Scientist: The target is large ribosomal subunit protein uL29 from Alphaproteobacteria. The site lies along its helices, where an 81-residue minibinder meets it.

Target sequence: MAKKKNTNLSIQEIKSKLSDLKKEMLNFRFKKSSGQLENTSQIKKTRRLIASMNTKLSQKQGGDNA

Starting binder: SPDDEEIIARLEEAVERALEVIEGEDVSVKTIARALKAMDRAMDIAEEIIERNPNDEVAQKLLERLNKTYILLLEKLIKLD

The two are predicted to dock like this:
Amino acid sequence: MAKKKNTNLSIQEIKSKLSDLKKEMLNFRFKKSSGQLENTSQIKKTRRLIASMNTKLSQKQGGDNA
Amino acid sequence: SPDDEEIIARLEEAVERALEVIEGEDVSVKTIARALKAMDRAMDIAEEIIERNPNDEVAQKLLERLNKTYILLLEKLIKLD
Repeated sequence: MAKKKNTNLSIQEIKSKLSDLKKEMLNFRFKKSSGQLENTSQIKKTRRLIASMNTKLSQKQGGDNA
Repeated sequence: SPDDEEIIARLEEAVERALEVIEGEDVSVKTIARALKAMDRAMDIAEEIIERNPNDEVAQKLLERLNKTYILLLEKLIKLD
């Protein structure tokens, strides 16, 4: 997909960030099971970043207009 | 509480719908994104139940399922062409 002039993130860059954020969510899951998870606000921050990337991805790939 | 039991049942239904999205063919970015948003809200709700009743093992197991389902949806979204 061609880049837009007003956008700095490509689809591949968005997916790369989502992959990193997914790994962070997996780490939170492991830390919780071992009793090491102490900062749940970071989980919420990570989820908010994921939501932002999902929105950008939907805008670039053109979803359903229902 | 009886209200929490009903809420838990509705969250379990949301997990089943998200699993259908994960297993689905030709699922759009928008559909996966909607499912991710639903799981995000469901996790918030489950966390509220646990905050009120930290020993609610059903709610804790539900949160684990929600988190796992959320991660599977992410994987599907990342792999979508």

Colleague: The structures and binding effects are all predictions, so they may be mistaken. Each round edits the template, the best binder so far. Edited residues are the binder's, and their contact partners are the target's.

Scientist: We begin on helix 3 with p.Asn67Tyr and p.Leu77Tyr. Asn67 grazes target Met25 and Arg29, while Leu77 rests on Leu57. Which way does binding move?

Colleague: Sharply downward, as predicted. Tyr67 meets Leu26, Tyr77 moves to Lys15, and binder Val29 also leaves Leu57. The rings may disturb the fit.

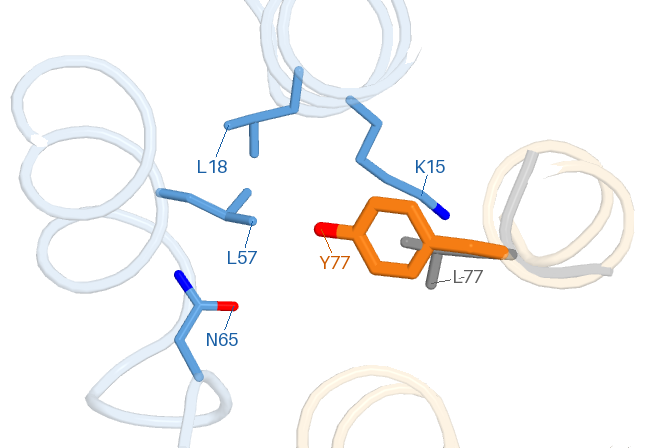
The p.Leu77Tyr edit in the new pose, old side chain gray and new orange, with target Lys15, Leu18 and Leu57 in blue. Here and below, any dashes link polar atoms that lie close in one sampled model; some don't hold up in repeat predictions, and the text doesn't count them.

Scientist: Take p.Lys68Asp with p.Ile78Trp. Lys68 brushes target Arg29; Ile78 lies against Leu18, Ser19 and Lys22, its backbone hydrogen-bonded to Lys15. Is affinity lost?

Colleague: Yes, a large loss is predicted. No reliable pose emerges, so contacts cannot explain it.

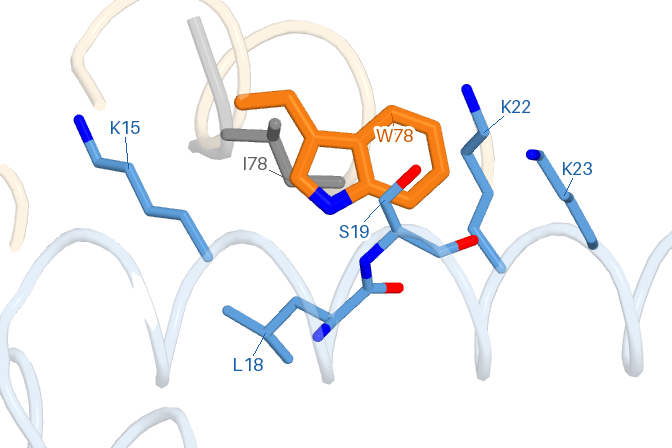
The p.Ile78Trp edit overlaid on the earlier pose, near target Leu18, Ser19 and Lys22.

Scientist: Val29, on helix 2, touches target Leu57, Ser58 and Gln61, while Asn67 hardly engages. Is p.Val29Thr with p.Asn67Met an improvement?

Colleague: No, a predicted regression. In a different pose, Met67 meets Leu26, Arg29 and Phe30, and Thr29 has no lasting partner. Polar threonine may suit Leu57 poorly.

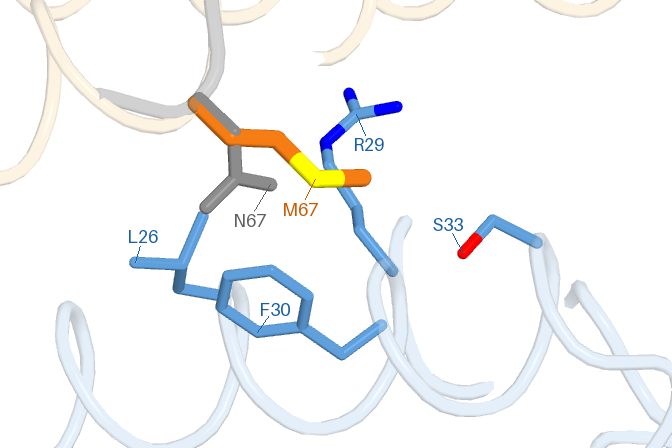
The p.Asn67Met edit in the new pose, near target Leu26, Arg29 and Phe30.

Scientist: Then p.Val29Phe on that same patch, with p.Glu75Asp on helix 3, where Glu75 skims target Lys22: gain, loss, or wash?

Colleague: A predicted gain, and both edits enter the template. Phe29 keeps valine's partners and Asp75 forms a salt bridge with Lys22, though binder Leu77 leaves Leu57. Broader hydrophobic cover, the charge pair, or both may help.

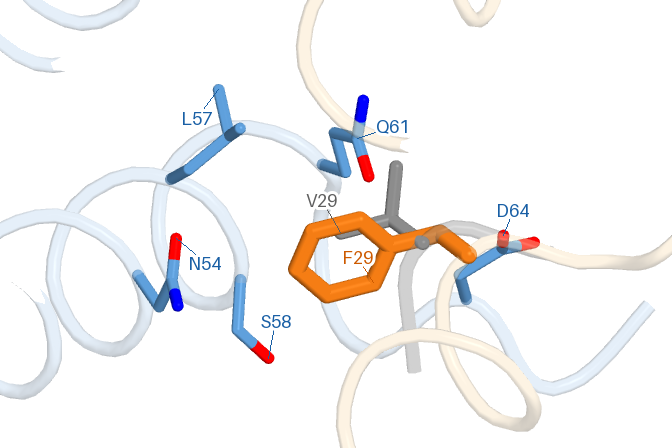
The p.Val29Phe edit beside target Leu57, Ser58 and Gln61.

Scientist: Leu74 sits against target Lys22 and Ile50, and Asp75 pairs with Lys22. Would I regret ordering p.Leu74Met with p.Asp75Thr?

Colleague: Probably; computed binding is far worse. Without a dependable pose, the cause stays open.

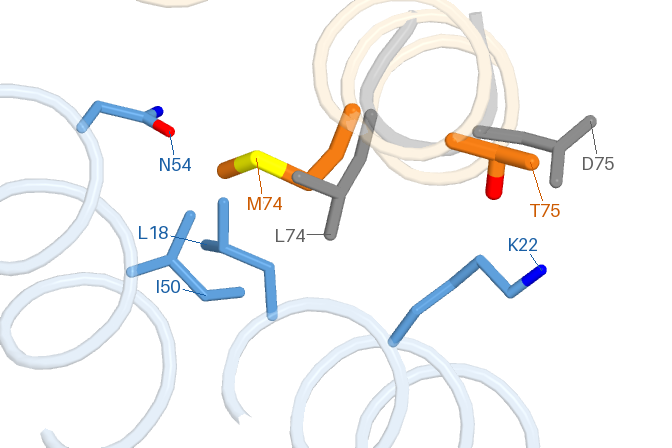
The p.Leu74Met and p.Asp75Thr edits overlaid on the earlier pose, near target Lys22 and Ile50.

Scientist: Where do p.Asp75Gln and p.Ile78Asp push binding? They replace that Lys22 partner and the isoleucine against target Leu18.

Colleague: Steeply downward, by prediction. The pose changes, Gln75 disengages, and Asp78 pairs with Lys23. A charge probably fits badly beside nonpolar Leu18.

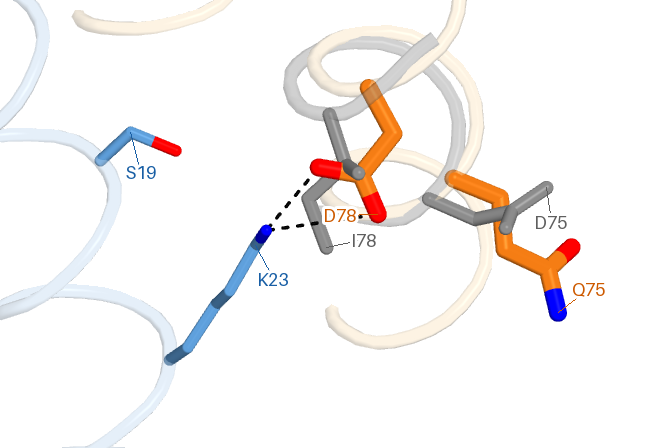
The p.Ile78Asp and p.Asp75Gln edits in the new pose, with target Ser19 and Lys23.

Scientist: Phe29 covers target Leu57, Ser58 and Gln61, and Asp75 has its salt bridge. Does p.Phe29Leu with p.Asp75Lys cost affinity?

Colleague: Yes, predicted affinity falls greatly. The pose shifts, Leu29 only grazes its patch, and binder Lys75 and Ile78 are off Lys22. Repulsion between the lysines may contribute.

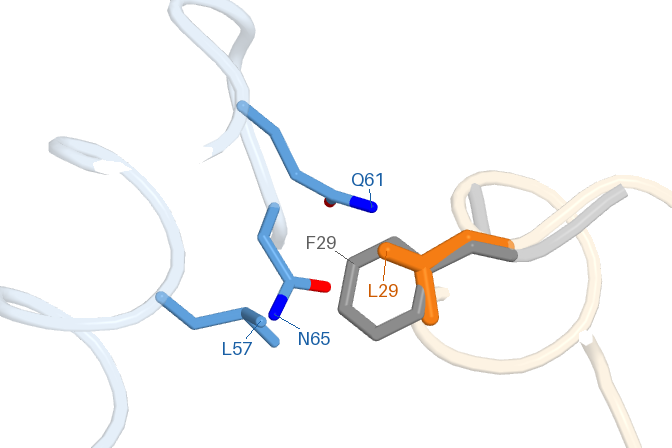
The p.Phe29Leu edit in the new pose, near target Leu57 and Gln61.

Scientist: Asp40, on helix 2, holds target Arg47 by a salt bridge and a backbone hydrogen bond. Does p.Asp40Tyr improve binding, alongside p.Asp75Glu opposite Lys22?

Colleague: No, modelled binding worsens. Tyr40 merely leans on Arg47 and Glu75 scarcely reaches Lys22. Binder Leu77 regains Leu57, but Ile78 loses Lys22. The missing salt bridges probably matter.

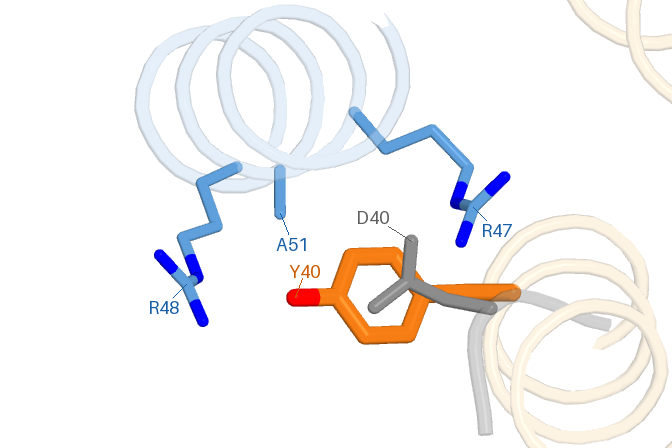
The p.Asp40Tyr edit beside target Arg47, Arg48 and Ala51.

Scientist: Ala33, on helix 2, has no steady partner; the backbone of loop residue Leu80 bonds to target Lys15. Quick check on p.Ala33Ser with p.Leu80His: gain, loss, or wash?

Colleague: A computed gain, so both join the template. Ser33 hydrogen-bonds to Asn54, His80 keeps the backbone bond, and binder Leu77 returns to Leu57. The small hydroxyl plausibly suits Asn54's amide, though neither edit is isolated.

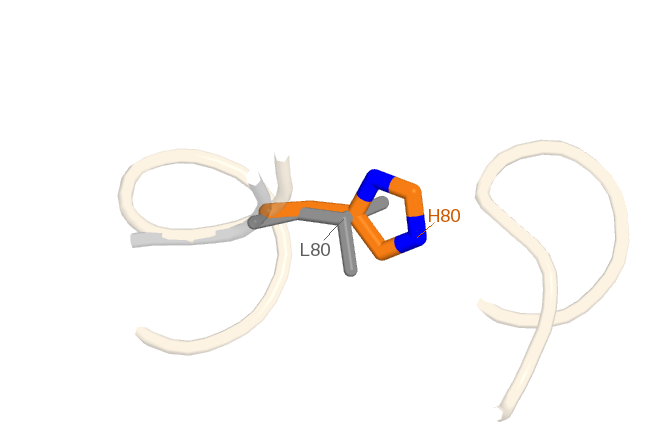
The p.Leu80His edit, with no target residue near enough to draw.

Scientist: Asp44, on helix 2, pairs with target Lys44 and Arg47. Ile71, on helix 3, nestles among Lys22, Met25, Leu26 and Arg29. Would I regret p.Asp44Trp with p.Ile71Trp?

Colleague: Probably; expected binding is much weaker. Trp44 touches Lys44 and Arg48 without salt bridges. Trp71 keeps isoleucine's partners, but binder Phe29, Asp40 and Tyr70 lose contacts, suggesting that the bulk unsettles the interface.

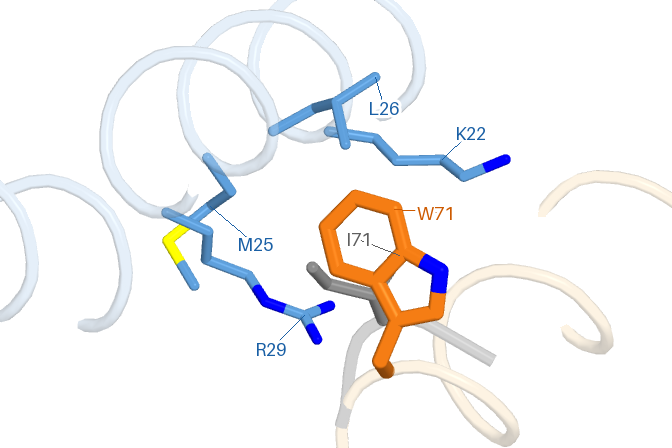
The p.Ile71Trp edit among target Lys22, Met25, Leu26 and Arg29.

Scientist: With Ser33 bonded to target Asn54 and Ile71 in that same niche, which way do p.Ser33Tyr and p.Ile71Phe push binding?

Colleague: Downward, in the prediction. Tyr33 hydrogen-bonds to Thr55 instead, Phe71 keeps the same neighbours, and binder Leu74 loses Leu18. Either ring may be too large.

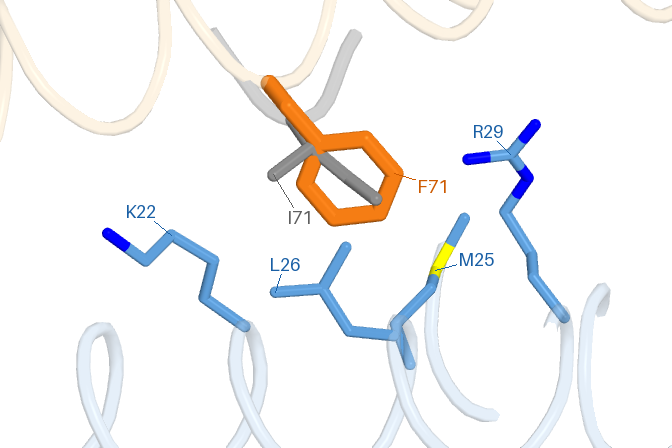
The p.Ile71Phe edit among target Lys22, Met25, Leu26 and Arg29.

Scientist: Asp75 pairs with target Lys22, and Leu77 rests on Asn54 and Leu57. Does p.Asp75Thr with p.Leu77Val lose affinity?

Colleague: No, predicted affinity is roughly preserved, and the template stays. Val77 makes only light contact, while Thr75 hydrogen-bonds to Lys22, perhaps standing in for the salt bridge.

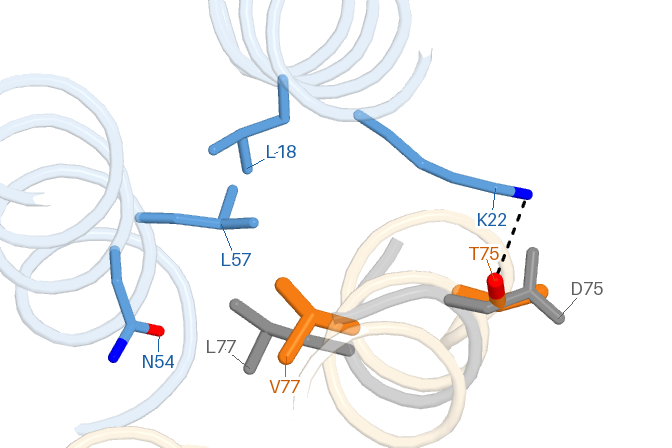
The p.Leu77Val and p.Asp75Thr edits near target Lys22, Asn54 and Leu57.

Scientist: Asn67 and Lys68 now both lie against target Arg29. Is p.Asn67Met with p.Lys68Asp an improvement?

Colleague: Yes, a predicted improvement, and the new template. Met67 lies on Phe28 and Arg29, and Asp68 forms a salt bridge with Arg29. Binder Gln60 and Leu63 reach Lys32, and binder Glu64 meets Arg29, though Asp44 loses Lys44. Opposite charge and nonpolar cover probably suit this patch. Both edits appeared earlier in losing pairs, so context matters.

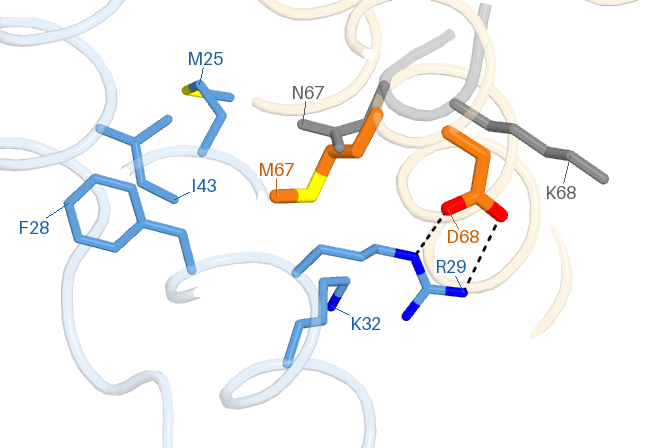
The p.Asn67Met and p.Lys68Asp edits near target Phe28, Arg29 and Lys32.

Scientist: Met43 touches target Arg47, and Tyr70 touches Met25, Arg47 and Ile50. Gain, loss, or wash for p.Met43Tyr with p.Tyr70Ala?

Colleague: A computed wash, so neither is kept. Ala70 loses contact, while Tyr43 meets Ile43 and Arg47. One ring may compensate for the other.

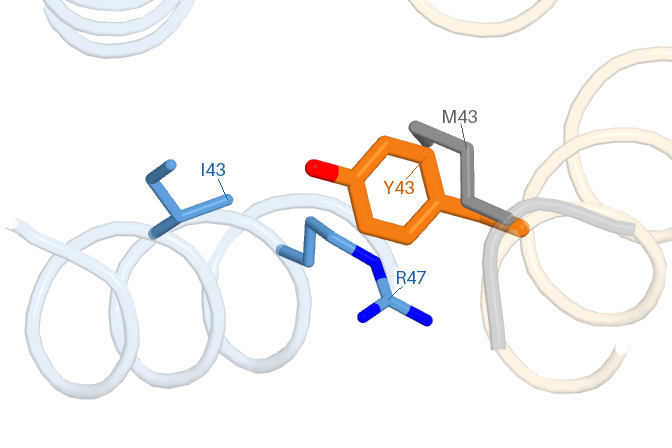
The p.Met43Tyr edit beside target Ile43 and Arg47.

Scientist: Asp40 holds target Arg47, and Ile71 contacts Lys22, Met25 and Leu26. Would I regret ordering p.Asp40Glu with p.Ile71Trp?

Colleague: Probably; predicted binding drops steeply. Glu40 pairs with Arg47 and Arg48, and Trp71 keeps its neighbours, but binder Gln60, Leu63 and Glu64 lose their recent contacts. Tryptophan may lever helix 3 away.

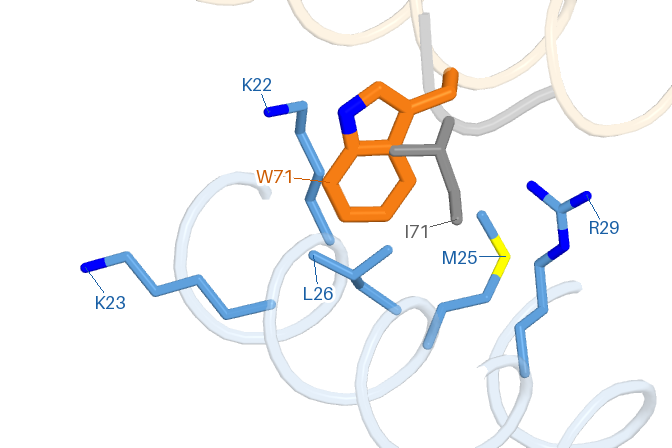
The p.Ile71Trp edit near target Lys22, Met25 and Leu26.

Scientist: Phe29 covers the target's Leu57 patch, and Asp40 still holds Arg47. Where do p.Phe29Tyr and p.Asp40Ile send binding?

Colleague: Downward, as modelled. Tyr29 keeps the patch and adds hydrogen bonds to Asn54 and Ser58, but Ile40 only brushes Arg47 and Ala51. The lost salt bridge may outweigh those bonds.

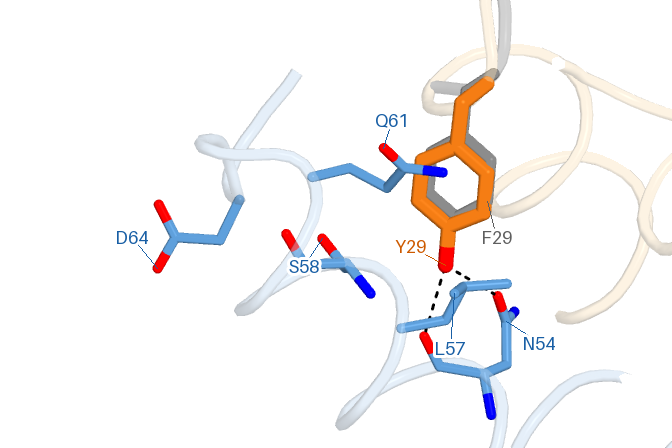
The p.Phe29Tyr edit beside target Asn54, Leu57, Ser58 and Gln61.

Scientist: Leu36, on helix 2, touches target Asn54; Ile78 touches Leu18, Ser19 and Lys22. Does p.Leu36His with p.Ile78Tyr lose affinity?

Colleague: No, computed affinity stays about level, and the template is unchanged. His36 makes faint contact, while Tyr78 lies on Lys15, Leu18 and Ser19 and hydrogen-bonds to Lys22. That may offset contacts lost by binder Ser33, Leu74 and Leu77, and binder Lys79 approaching Lys22.

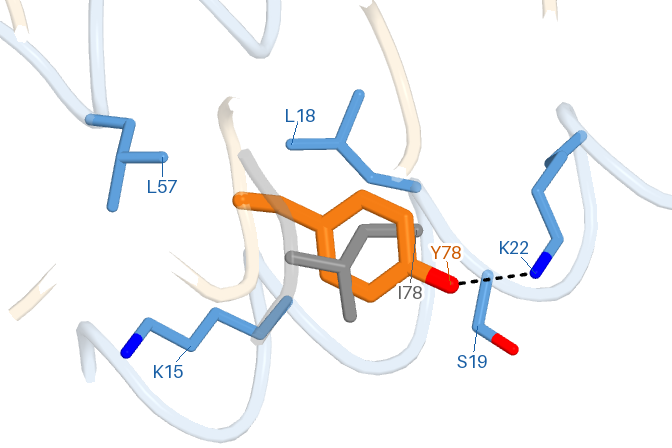
The p.Ile78Tyr edit among target Lys15, Leu18, Ser19 and Lys22.

Scientist: Lys37 grazes target Asn54, and Ile71 fills its niche by Met25. Does p.Lys37Leu with p.Ile71Val improve binding?

Colleague: No, predicted binding is about the same, so neither is kept. Leu37 skims Ala51 and Asn54. Val71 loses Met25 but retains Lys22 and Leu26, which apparently suffices.

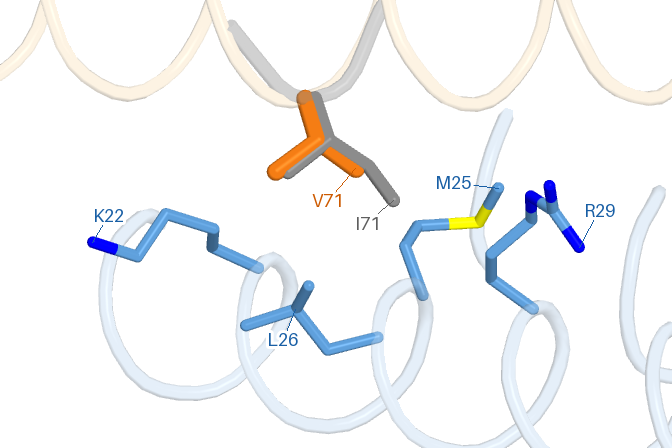
The p.Ile71Val edit near target Lys22, Met25 and Leu26.

Scientist: Which design comes out best?

Colleague: The one carrying p.Val29Phe, p.Ala33Ser, p.Asn67Met, p.Lys68Asp, p.Glu75Asp and p.Leu80His. It is predicted to bind far better than the start, with a confidently modelled interface.

Final binder: SPDDEEIIARLEEAVERALEVIEGEDVSFKTISRALKAMDRAMDIAEEIIERNPNDEVAQKLLERLMDTYILLLDKLIKHD

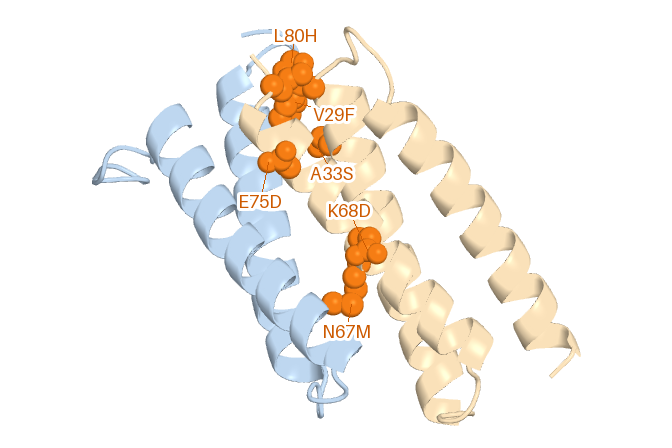
The final complex, target pale blue and binder pale orange, with side chains changed from the start as orange spheres.

Scientist: So what does this target want?

Colleague: The edits came in pairs, so individual preferences are inferred. The predictions favor acidic binder residues facing the target's positive charges: Asp40, Asp44 and Glu47 around Arg47, Glu64 and Asp68 at Arg29, and Asp75 at Lys22, where threonine can also serve.

They also favor hydrophobic cover, with binder Phe29 and Leu77 on target Leu57, Met67 on Phe28, and Ile71, Leu74 and Ile78 along the target stretch from Leu18 to Leu26. Small, polar Ser33 suits target Asn54. Valine at binder position 71 and tyrosine at 78 appear tolerable.

On the binder, the predictions discourage replacing Asp40, aromatic rings at 71, lysine at 75, and aspartate or tryptophan at 78.